User: Which surface does this nanobody cover on its target, a Cu-Zn superoxide dismutase from Chitinophagaceae?

Target: MRISSFKTTLLGMILVPAGLLTACGNSEGNGGTGASDTAALSTTPMTTDTGTGMTGGNGAGGAQAVLSGTKADTTLSGTARFMEAGGRVTMNLDISVPKMANQTVAVHIHEHGDCGEMGNGAHGHWNPTKEPHGKWGEGQFHRGDIGNVTLDASGKGTLQLDTDLWSISNTDSTRNILNRAIIVHGGKDDFQTQPTGGAGSRIGCGVIAKM

Starting nanobody: QVQLQESGGGLVAAGGSLRLSCAASGNTSSIIAMGWYRQAPGKERELVASIFTTGFAYYADSVKGRFTISRDNAKNTVYLAMASLKPEDTAVYYCAAIRAGRGIIGVQDEANYAYWGQGTQVTVSS

Structure prediction before any mutation:
């Protein structure tokens, strides 16, 4: 008795990805300028069955970054979901990078909510308090220094972080995470090399937007 | 200075249900998450589920779809509703809580849990 019978794949997969409207719901002219290809989201989900989602938890303080690969041949997807309550923010990160199964990648918040130029539009690490790069919770670290995620045998990884150093509703720019970018790097964070932890190239990006 | 008190354990037949409760007292404003660990005989203690004060919940893969964690903030109490119980769910279940600090990464890291209850036995008979 072997697990090999699990290869369900491949077949007439149902096919109709009903929820596909959104991406398209974003019309090009929505805010882009010139050759910009903003991942602007128009109208769709907020207006439909996610109507309950926008009020999810009557959550008063939700945000999300939808993650995509920064290069055409990088198969990366995922979400970083954020909830705020009582002066704290909890992040739940889910990523999938099938080609990097069993490897470790670094994840950071970068200062600029722009995934253009293969993630370079996000500029450097979000470091509003001008601290050295480090390991979250140990001595000094950037407010964007989330850290490492180890991917399982299918290339999936998850991570949770809870902190009072972030904010969604508060206008304090040293805490507010909106319109910043989540960057997934192709290497590990060594927690010491300045200013980036030696994490390597940007392989995934998503802009943190209020839900 | 936080005390955690579990209740609701017992003996149940396979396929049955139980609901565990954990009440926190003392300086509960310092708690940012509460959850449940379990330890079966001869095994290491493992995380079952945890819930943050912000509402995010985490579940171990072995219990997803069968267990539900919830929180009553007014009572400083978390609950673990356990359904479709299997003999391998037999263990001592411990309530545990994470203290506020500069933040935590990884709800699965046992070192993040500063407070622990005494445990309640759950036995699932086959």
């Amino acid at each position: 008795m072997r697990i090999s019978s699990f290869k369900t794949t491949l077949l007439g997969m149902i096919l109709v990805p009903a929820g596909l409207l959104t991406a398209c719901g974003n019309s090009e002219g929505n805010g882009g300028t010139g050759a910009s290809d903003t991942a602007a989201l128009s109208t769709t989900p907020m207006t439909t069955d996610t109507g309950t989602g926008m009020t999810g938890g009557n959550g008063a303080g939700g945000a999300q970054a939808v993650l995509s690969g920064t290069k055409a041949d990088t198969t990366l997807s995922g979400t970083a979901r954020f909830m705020e309550a009582g002066g704290r923010v909890t992040m739940n990160l889910d990523i999938s990078v099938p080609k990097m199964a069993n490897q470790t990648v670094a994840v950071h918040i970068h200062e600029h909510g722009d995934c253009g130029e293969m993630g370079n539009g996000a500029h450097g690490h979000w470091n509003p308090t001008k601290e050295p790069h480090g390991k979250w919770g140990e001595g000094q670290f950037h407010r964007g220094d989330i850290g490492n995620v180890t991917l399982d045998a299918s290339g999936k990884g998850t991570l949770q972080l809870d902190t009072d150093l972030w904010s969604i509703s508060n206008t304090d720019s040293t805490r507010n995470i909106l319109n910043r970018a989540i960057i997934v790097h192709g290497g590990k964070d060594d927690f010491q090399t300045q200013p980036t932890g030696g994490a390597g190239s940007r392989i995934g990006c998503g802009v943190i937007a209020k839900m | 200075q936080v005390q955690l008190q579990e209740s609701g354990g017992g003996l149940v037949a396979a396929g049955g249900s139980l609901r565990l409760s954990c009440a926190a007292s003392g300086n509960t404003s310092s708690i940012i998450a509460m959850g449940w660990y379990r330890q079966a005989p001869g095994k290491e203690r493992e995380l079952v589920a945890s819930i943050f004060t912000t509402g995010f919940a985490y579940y171990a893969d072995s219990v997803k779809g069968r267990f539900t964690i919830s929180r009553d903030n007014a009572k400083n109490t978390v609950y673990l509703a356990m359904a479709s119980l299997k003999p391998e769910d037999t263990a001592v279940y411990y309530c545990a809580a994470i203290r506020a600090g500069r933040g935590i990464i990884g709800v699965q890291d046992e070192a993040n849990y500063a407070y622990w209850g005494q445990g309640t036995q759950v036995t699932v008979s086959s």

Expert: It lies across several beta strands and neighbouring loops, using all three of its binding loops, CDR1 to CDR3. Every structure and binding effect described here is computed, not measured. Residues are numbered sequentially along each chain, without an antibody numbering scheme.

User: In CDR3, Gly103 grazes the target, while Ile104 and Gly106 form backbone hydrogen bonds with target Asp162 and Gln160. How does G103E+I104T+G106A compare with the start?

Expert: It probably underperforms, so the start remains the working design. The binder shifts: Thr104 meets target Leu159 and Leu161, Ala106 makes only faint contact, and Ile105 takes over the bond to Gln160 while leaving target Trp136 and Leu159. Glu103 may be repelled by nearby target Glu138, but no replacement can be blamed individually.

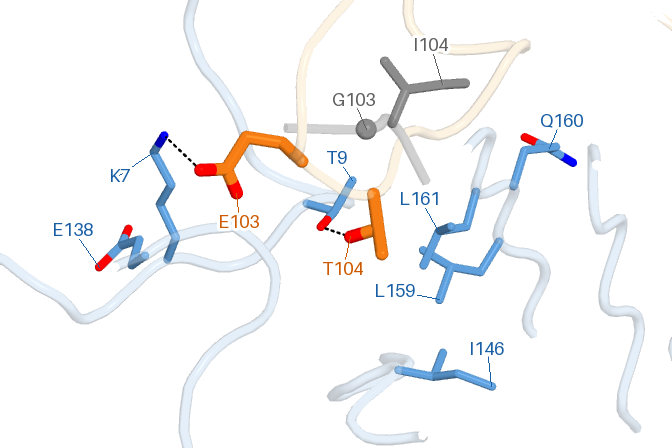
I104T and G103E near target Glu138, Leu159 and Leu161, with old side chains gray, new ones orange and target residues blue. Here and below, any dashes link polar atoms that lie close in one sampled model; a bond that most other predictions lack is treated as absent in the text.

User: Ile32 in CDR1 rests against target Arg88 and Asp162. Does I32P enhance affinity?

Expert: No, predicted affinity is diminished. Pro32 keeps only Asp162, and the shifted binder also loses contact with target Ala85 and Phe141. Proline may constrain the loop unfavorably.

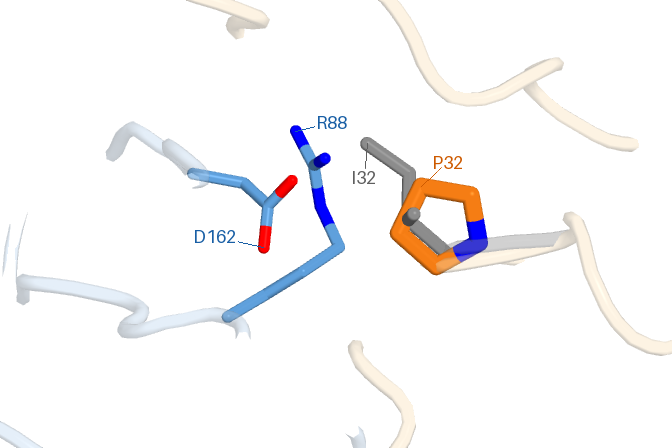
I32P beside target Arg88 and Asp162.

User: Binder Gly106 pairs with the backbone of target Gln160. Is G106N better, worse or a tie?

Expert: Better, by prediction, and it enters the working design. Asn106 lies against target Leu161. As the binder shifts, its Phe52, Phe56 and Tyr58 gain contacts with target Leu161, Met91 and Gln160 respectively, while some contacts with target Arg88, Ala85 and Phe141 go. A closer fit along the strands may outweigh those losses.

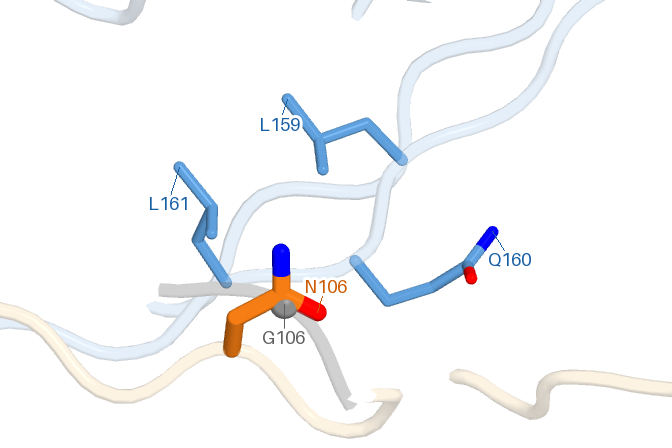
G106N with target Leu159, Gln160 and Leu161.

User: Ala100 in CDR3 just brushes target Arg88. Evaluate A100P against the working design.

Expert: It probably matches it, and alanine stays. Pro100 sits more fully against Arg88 in a shifted pose, apparently with no net benefit.

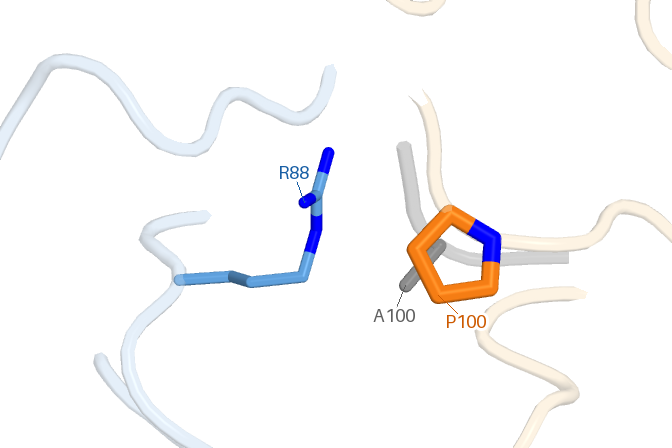
A100P next to target Arg88.

User: Gln108 in CDR3 skims target Thr158 and Gln160. Does Q108R bind more tightly?

Expert: Yes, predicted affinity is enhanced, and Q108R is carried forward. Arg108 skims the same residues, so its own contacts do not explain the gain. The accompanying shift separates binder Asp61 from target Asp152, which may relieve repulsion between their negative charges.

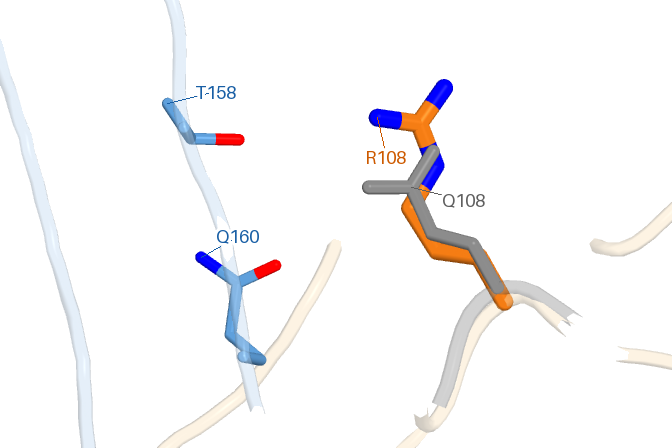
Q108R near target Thr158 and Gln160.

User: Binder Ile32 and Ile105 now both touch target Asp162, with Ile105 also bonding to its backbone. Ala57 in CDR2 grazes target Asn92 and Gln160. How would you tag I32V+A57T+I105F?

Expert: Far worse, as modelled. The binder sits differently: Val32 retains Asp162, Thr57 brushes target Thr52 and Gly53, and Phe105 lies on target Gln160 and Leu161, its backbone now paired with Gln160. That displaced pairing may be costly, though the replacements' effects cannot be separated.

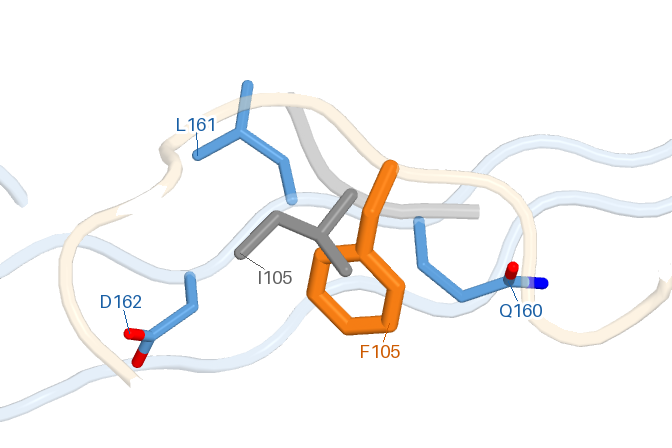
I105F with target Gln160, Leu161 and Asp162.

User: In the working design, the backbone of Gly103 hydrogen-bonds to target Thr163 and Asp164. How does G103D fare?

Expert: It probably underperforms by a wide margin. The pose changes, and Asp103 finds no stable contact. The hydrogen bonds may depend on glycine's small size or its unusual backbone freedom.

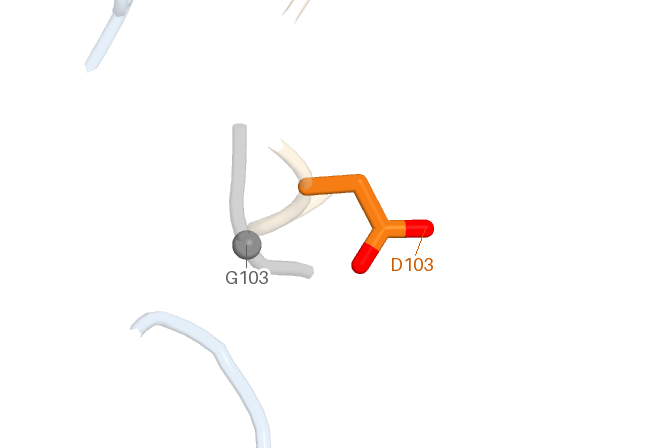
G103D, with no target residue close enough to be drawn.

User: Phe56 in CDR2 covers target Arg81, Phe82, Met83, Thr90, Met91 and Asn92. Does F56W improve affinity?

Expert: No, it is expected to fall sharply. Trp56 contacts target Met83, Asn92 and Gln160, while binder Asn106 leaves target Leu161 and binder Val107 loses its backbone bond to Gln160. The larger ring seems to fit poorly and push CDR3 out of place.

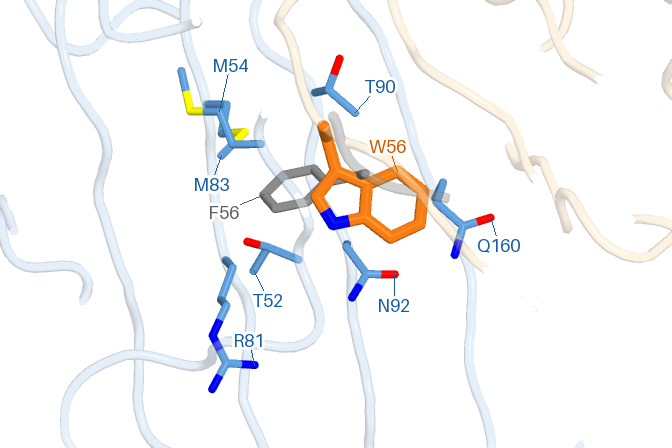
F56W among target Arg81, Met83, Thr90, Asn92 and Gln160.

User: Gly101 in CDR3 bonds through its backbone to target Arg88. Better, worse or a tie for G101L?

Expert: A predicted tie, so glycine stays. Leu101 preserves the bond, although binder Ile104 slips off target Leu161. The side chain probably matters little because the backbone makes the contact.

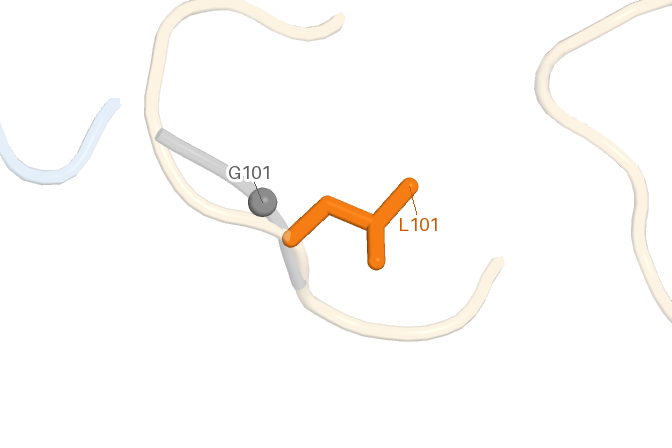
G101L, with no target residue within drawing distance.

User: Thr53 in CDR2 has no consistent contact with the target. Evaluate T53I.

Expert: It probably falls short of the working design. Ile53 grazes target Ala85, but binder Gly103 loses its backbone pairing with target Asp164, and binder Ile104 leaves target Leu165. The shift seems to pass the cost on to CDR3.

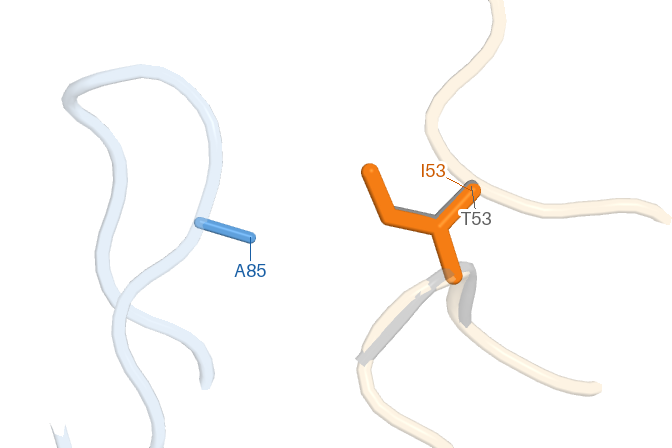
T53I near target Ala85.

User: Returning to binder Phe56, spread over the strands around target Met83 and Thr90, does F56A enhance affinity?

Expert: No, computed affinity is greatly diminished. Ala56 hardly reaches target Thr90 and Asn92, and binder Asp61 again approaches target Asp152. A methyl group presumably cannot replace the ring's broad contact.

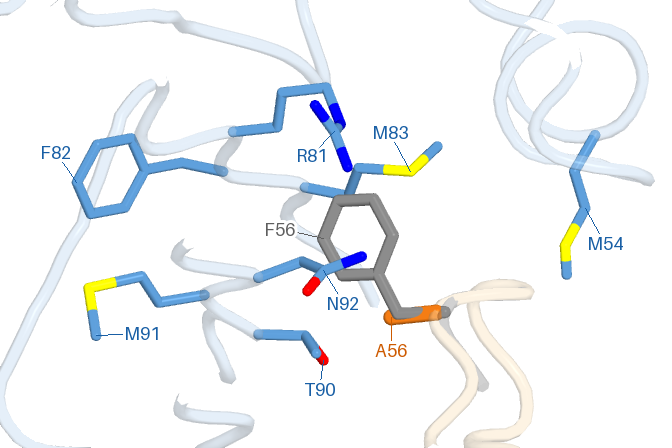
F56A facing target Arg81 to Met83 and Thr90 to Asn92.

User: How would you tag G103I, which replaces the glycine bonded to target Thr163 and Asp164?

Expert: Far worse, in the prediction. The binder takes another pose, with Ile103 merely brushing target Trp136. Since both a hydrophobic and an acidic replacement lose the bonds, the likely problem is having a side chain at all.

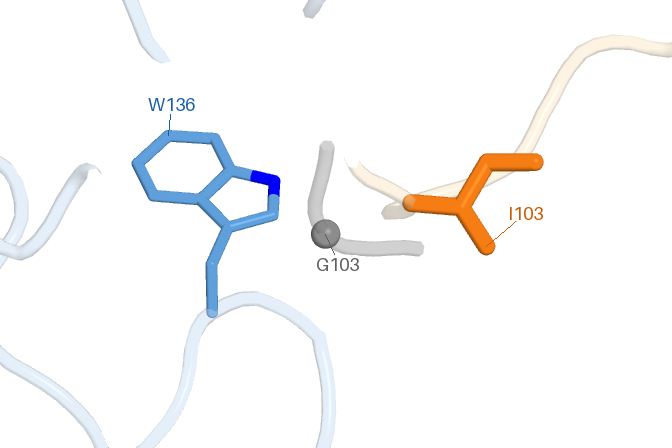
G103I beside target Trp136.

User: Binder Thr54 touches target Met83 and hydrogen-bonds to Thr90, in the patch that binder Phe56 covers. Binder Val107 rests on target Gln160 and pairs with its backbone. Evaluate T54V+F56Y+V107I.

Expert: It probably outperforms the working design, and takes its place. In a different pose, Val54 contacts Met83 and Thr90 without the hydrogen bond, Tyr56 trades target Phe82 for target Met54, and Ile107 retains both interactions with Gln160. Improved nonpolar packing is plausible, but this design alone credits no single replacement.

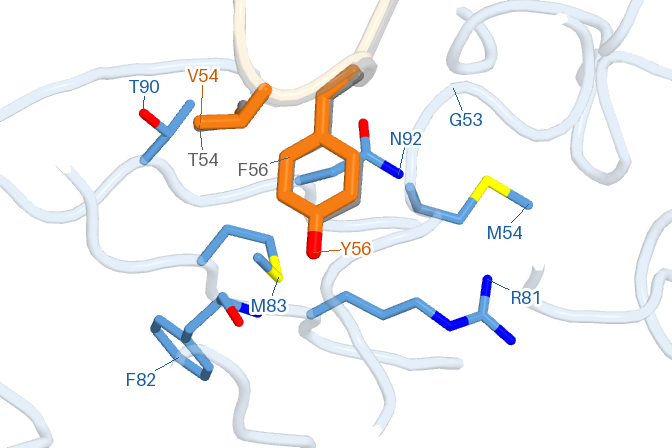
F56Y and T54V with target Met54, Arg81, Met83, Thr90 and Asn92.

User: Phe52 in CDR2 spans target Thr90, Gln160, Leu161 and Asp162. Does F52L bind more tightly?

Expert: No, binding is predicted to weaken. The pose changes and Leu52 keeps only Thr90. Leucine probably lacks the breadth to bridge the neighbouring strands.

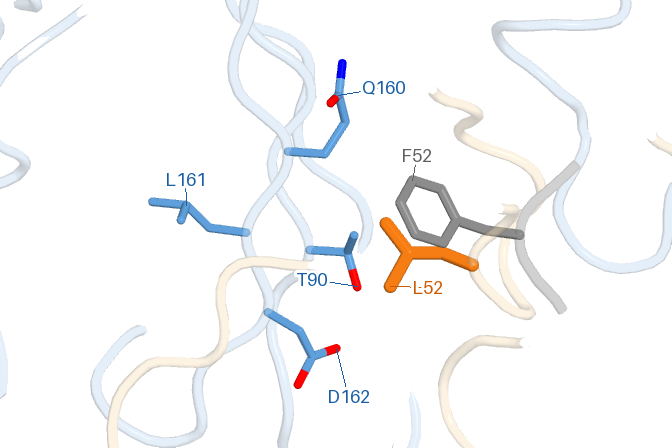
F52L with target Thr90 and Gln160 to Asp162.

User: Binder Gly103 still bonds to target Thr163 and Asp164. On this working design, is G103D better, worse or a tie?

Expert: Far worse again, as computed. In an altered pose, Asp103 only skims those residues and others nearby, including target Trp136. The lost hydrogen bonds again suggest a need for glycine.

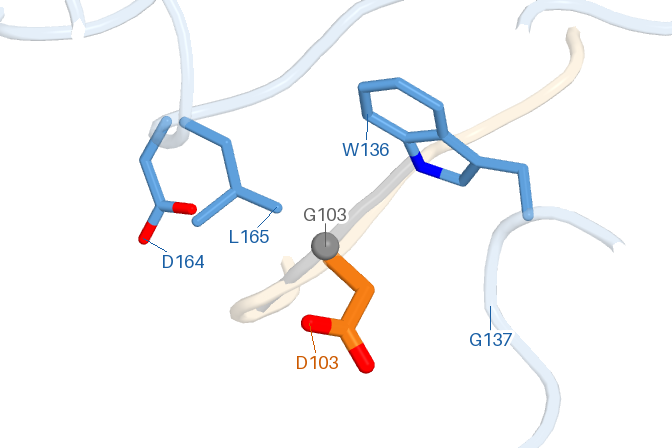
G103D near target Trp136, Gly137, Asp164 and Leu165.

User: Binder Ala57 lightly touches target Asn92 and Gln160. How does A57K compare?

Expert: It probably underperforms severely. The binder sits differently, and Lys57 has no lasting partner. A long, charged side chain may not fit here, though the contacts do not establish why.

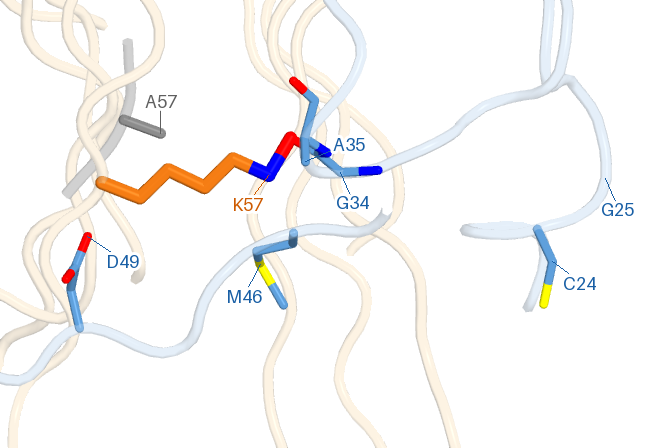
A57K with target residues including Cys24, Met46 and Asp49.

User: Binder Tyr56 lies on target Met54, Arg81, Met83 and Thr90 to Asn92. Does the reversal Y56F enhance affinity?

Expert: No, predicted affinity is comparable, so tyrosine stays. Phe56 regains target Phe82 and gives up Met54 in a changed pose. The hydroxyl seems dispensable, which suggests that the earlier gain comes from T54V, V107I or both.

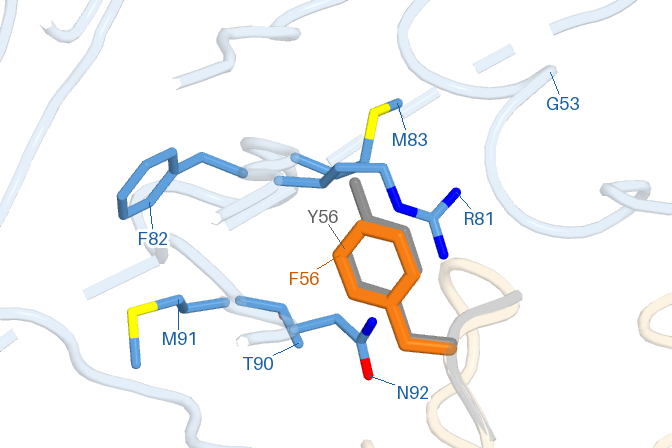
Y56F facing target Arg81 to Met83 and Thr90 to Asn92.

User: Which design comes out best, and what does this target want from a binder?

Expert: The best carries T54V+F56Y+G106N+V107I+Q108R and is predicted to bind far better than the start, with a confidently modelled interface.

Its sequence: QVQLQESGGGLVAAGGSLRLSCAASGNTSSIIAMGWYRQAPGKERELVASIFTVGYAYYADSVKGRFTISRDNAKNTVYLAMASLKPEDTAVYYCAAIRAGRGIINIRDEANYAYWGQGTQVTVSS

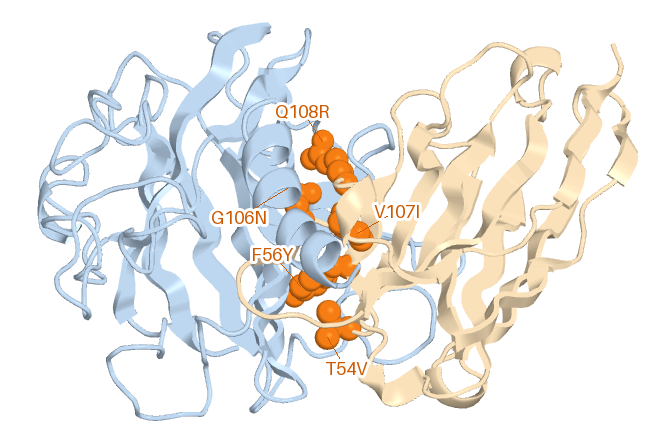
The whole final complex, with the target pale blue, the binder pale orange and side chains that differ from the start as orange spheres.

The predictions favor aromatic rings in CDR2 laid across the target's strands: phenylalanine at binder position 52, and phenylalanine or tyrosine at 56, where alanine seems too small and tryptophan too large.

They also favor a CDR3 that pairs with the target's backbone, joining binder Gly103, Ile105 and Ile107 to target Asp164, Asp162 and Gln160, while the binder's hydrophobic Ile104 rests on target Trp136 and Leu165. Binder Asn106 and Arg108 each help, perhaps by adjusting the pose, and Val54 and Ile107 are supported as a pair. Binder positions 100 and 101 tolerate proline and leucine respectively, without gain.

Above all, the predictions argue against replacing binder Gly103, greatly changing the side chain's size at 56, or putting lysine at 57. They also disfavor proline at 32, leucine at 52 and isoleucine at 53. Even positions with little direct contact deserve care, because changing them can move the rest of the modelled interface.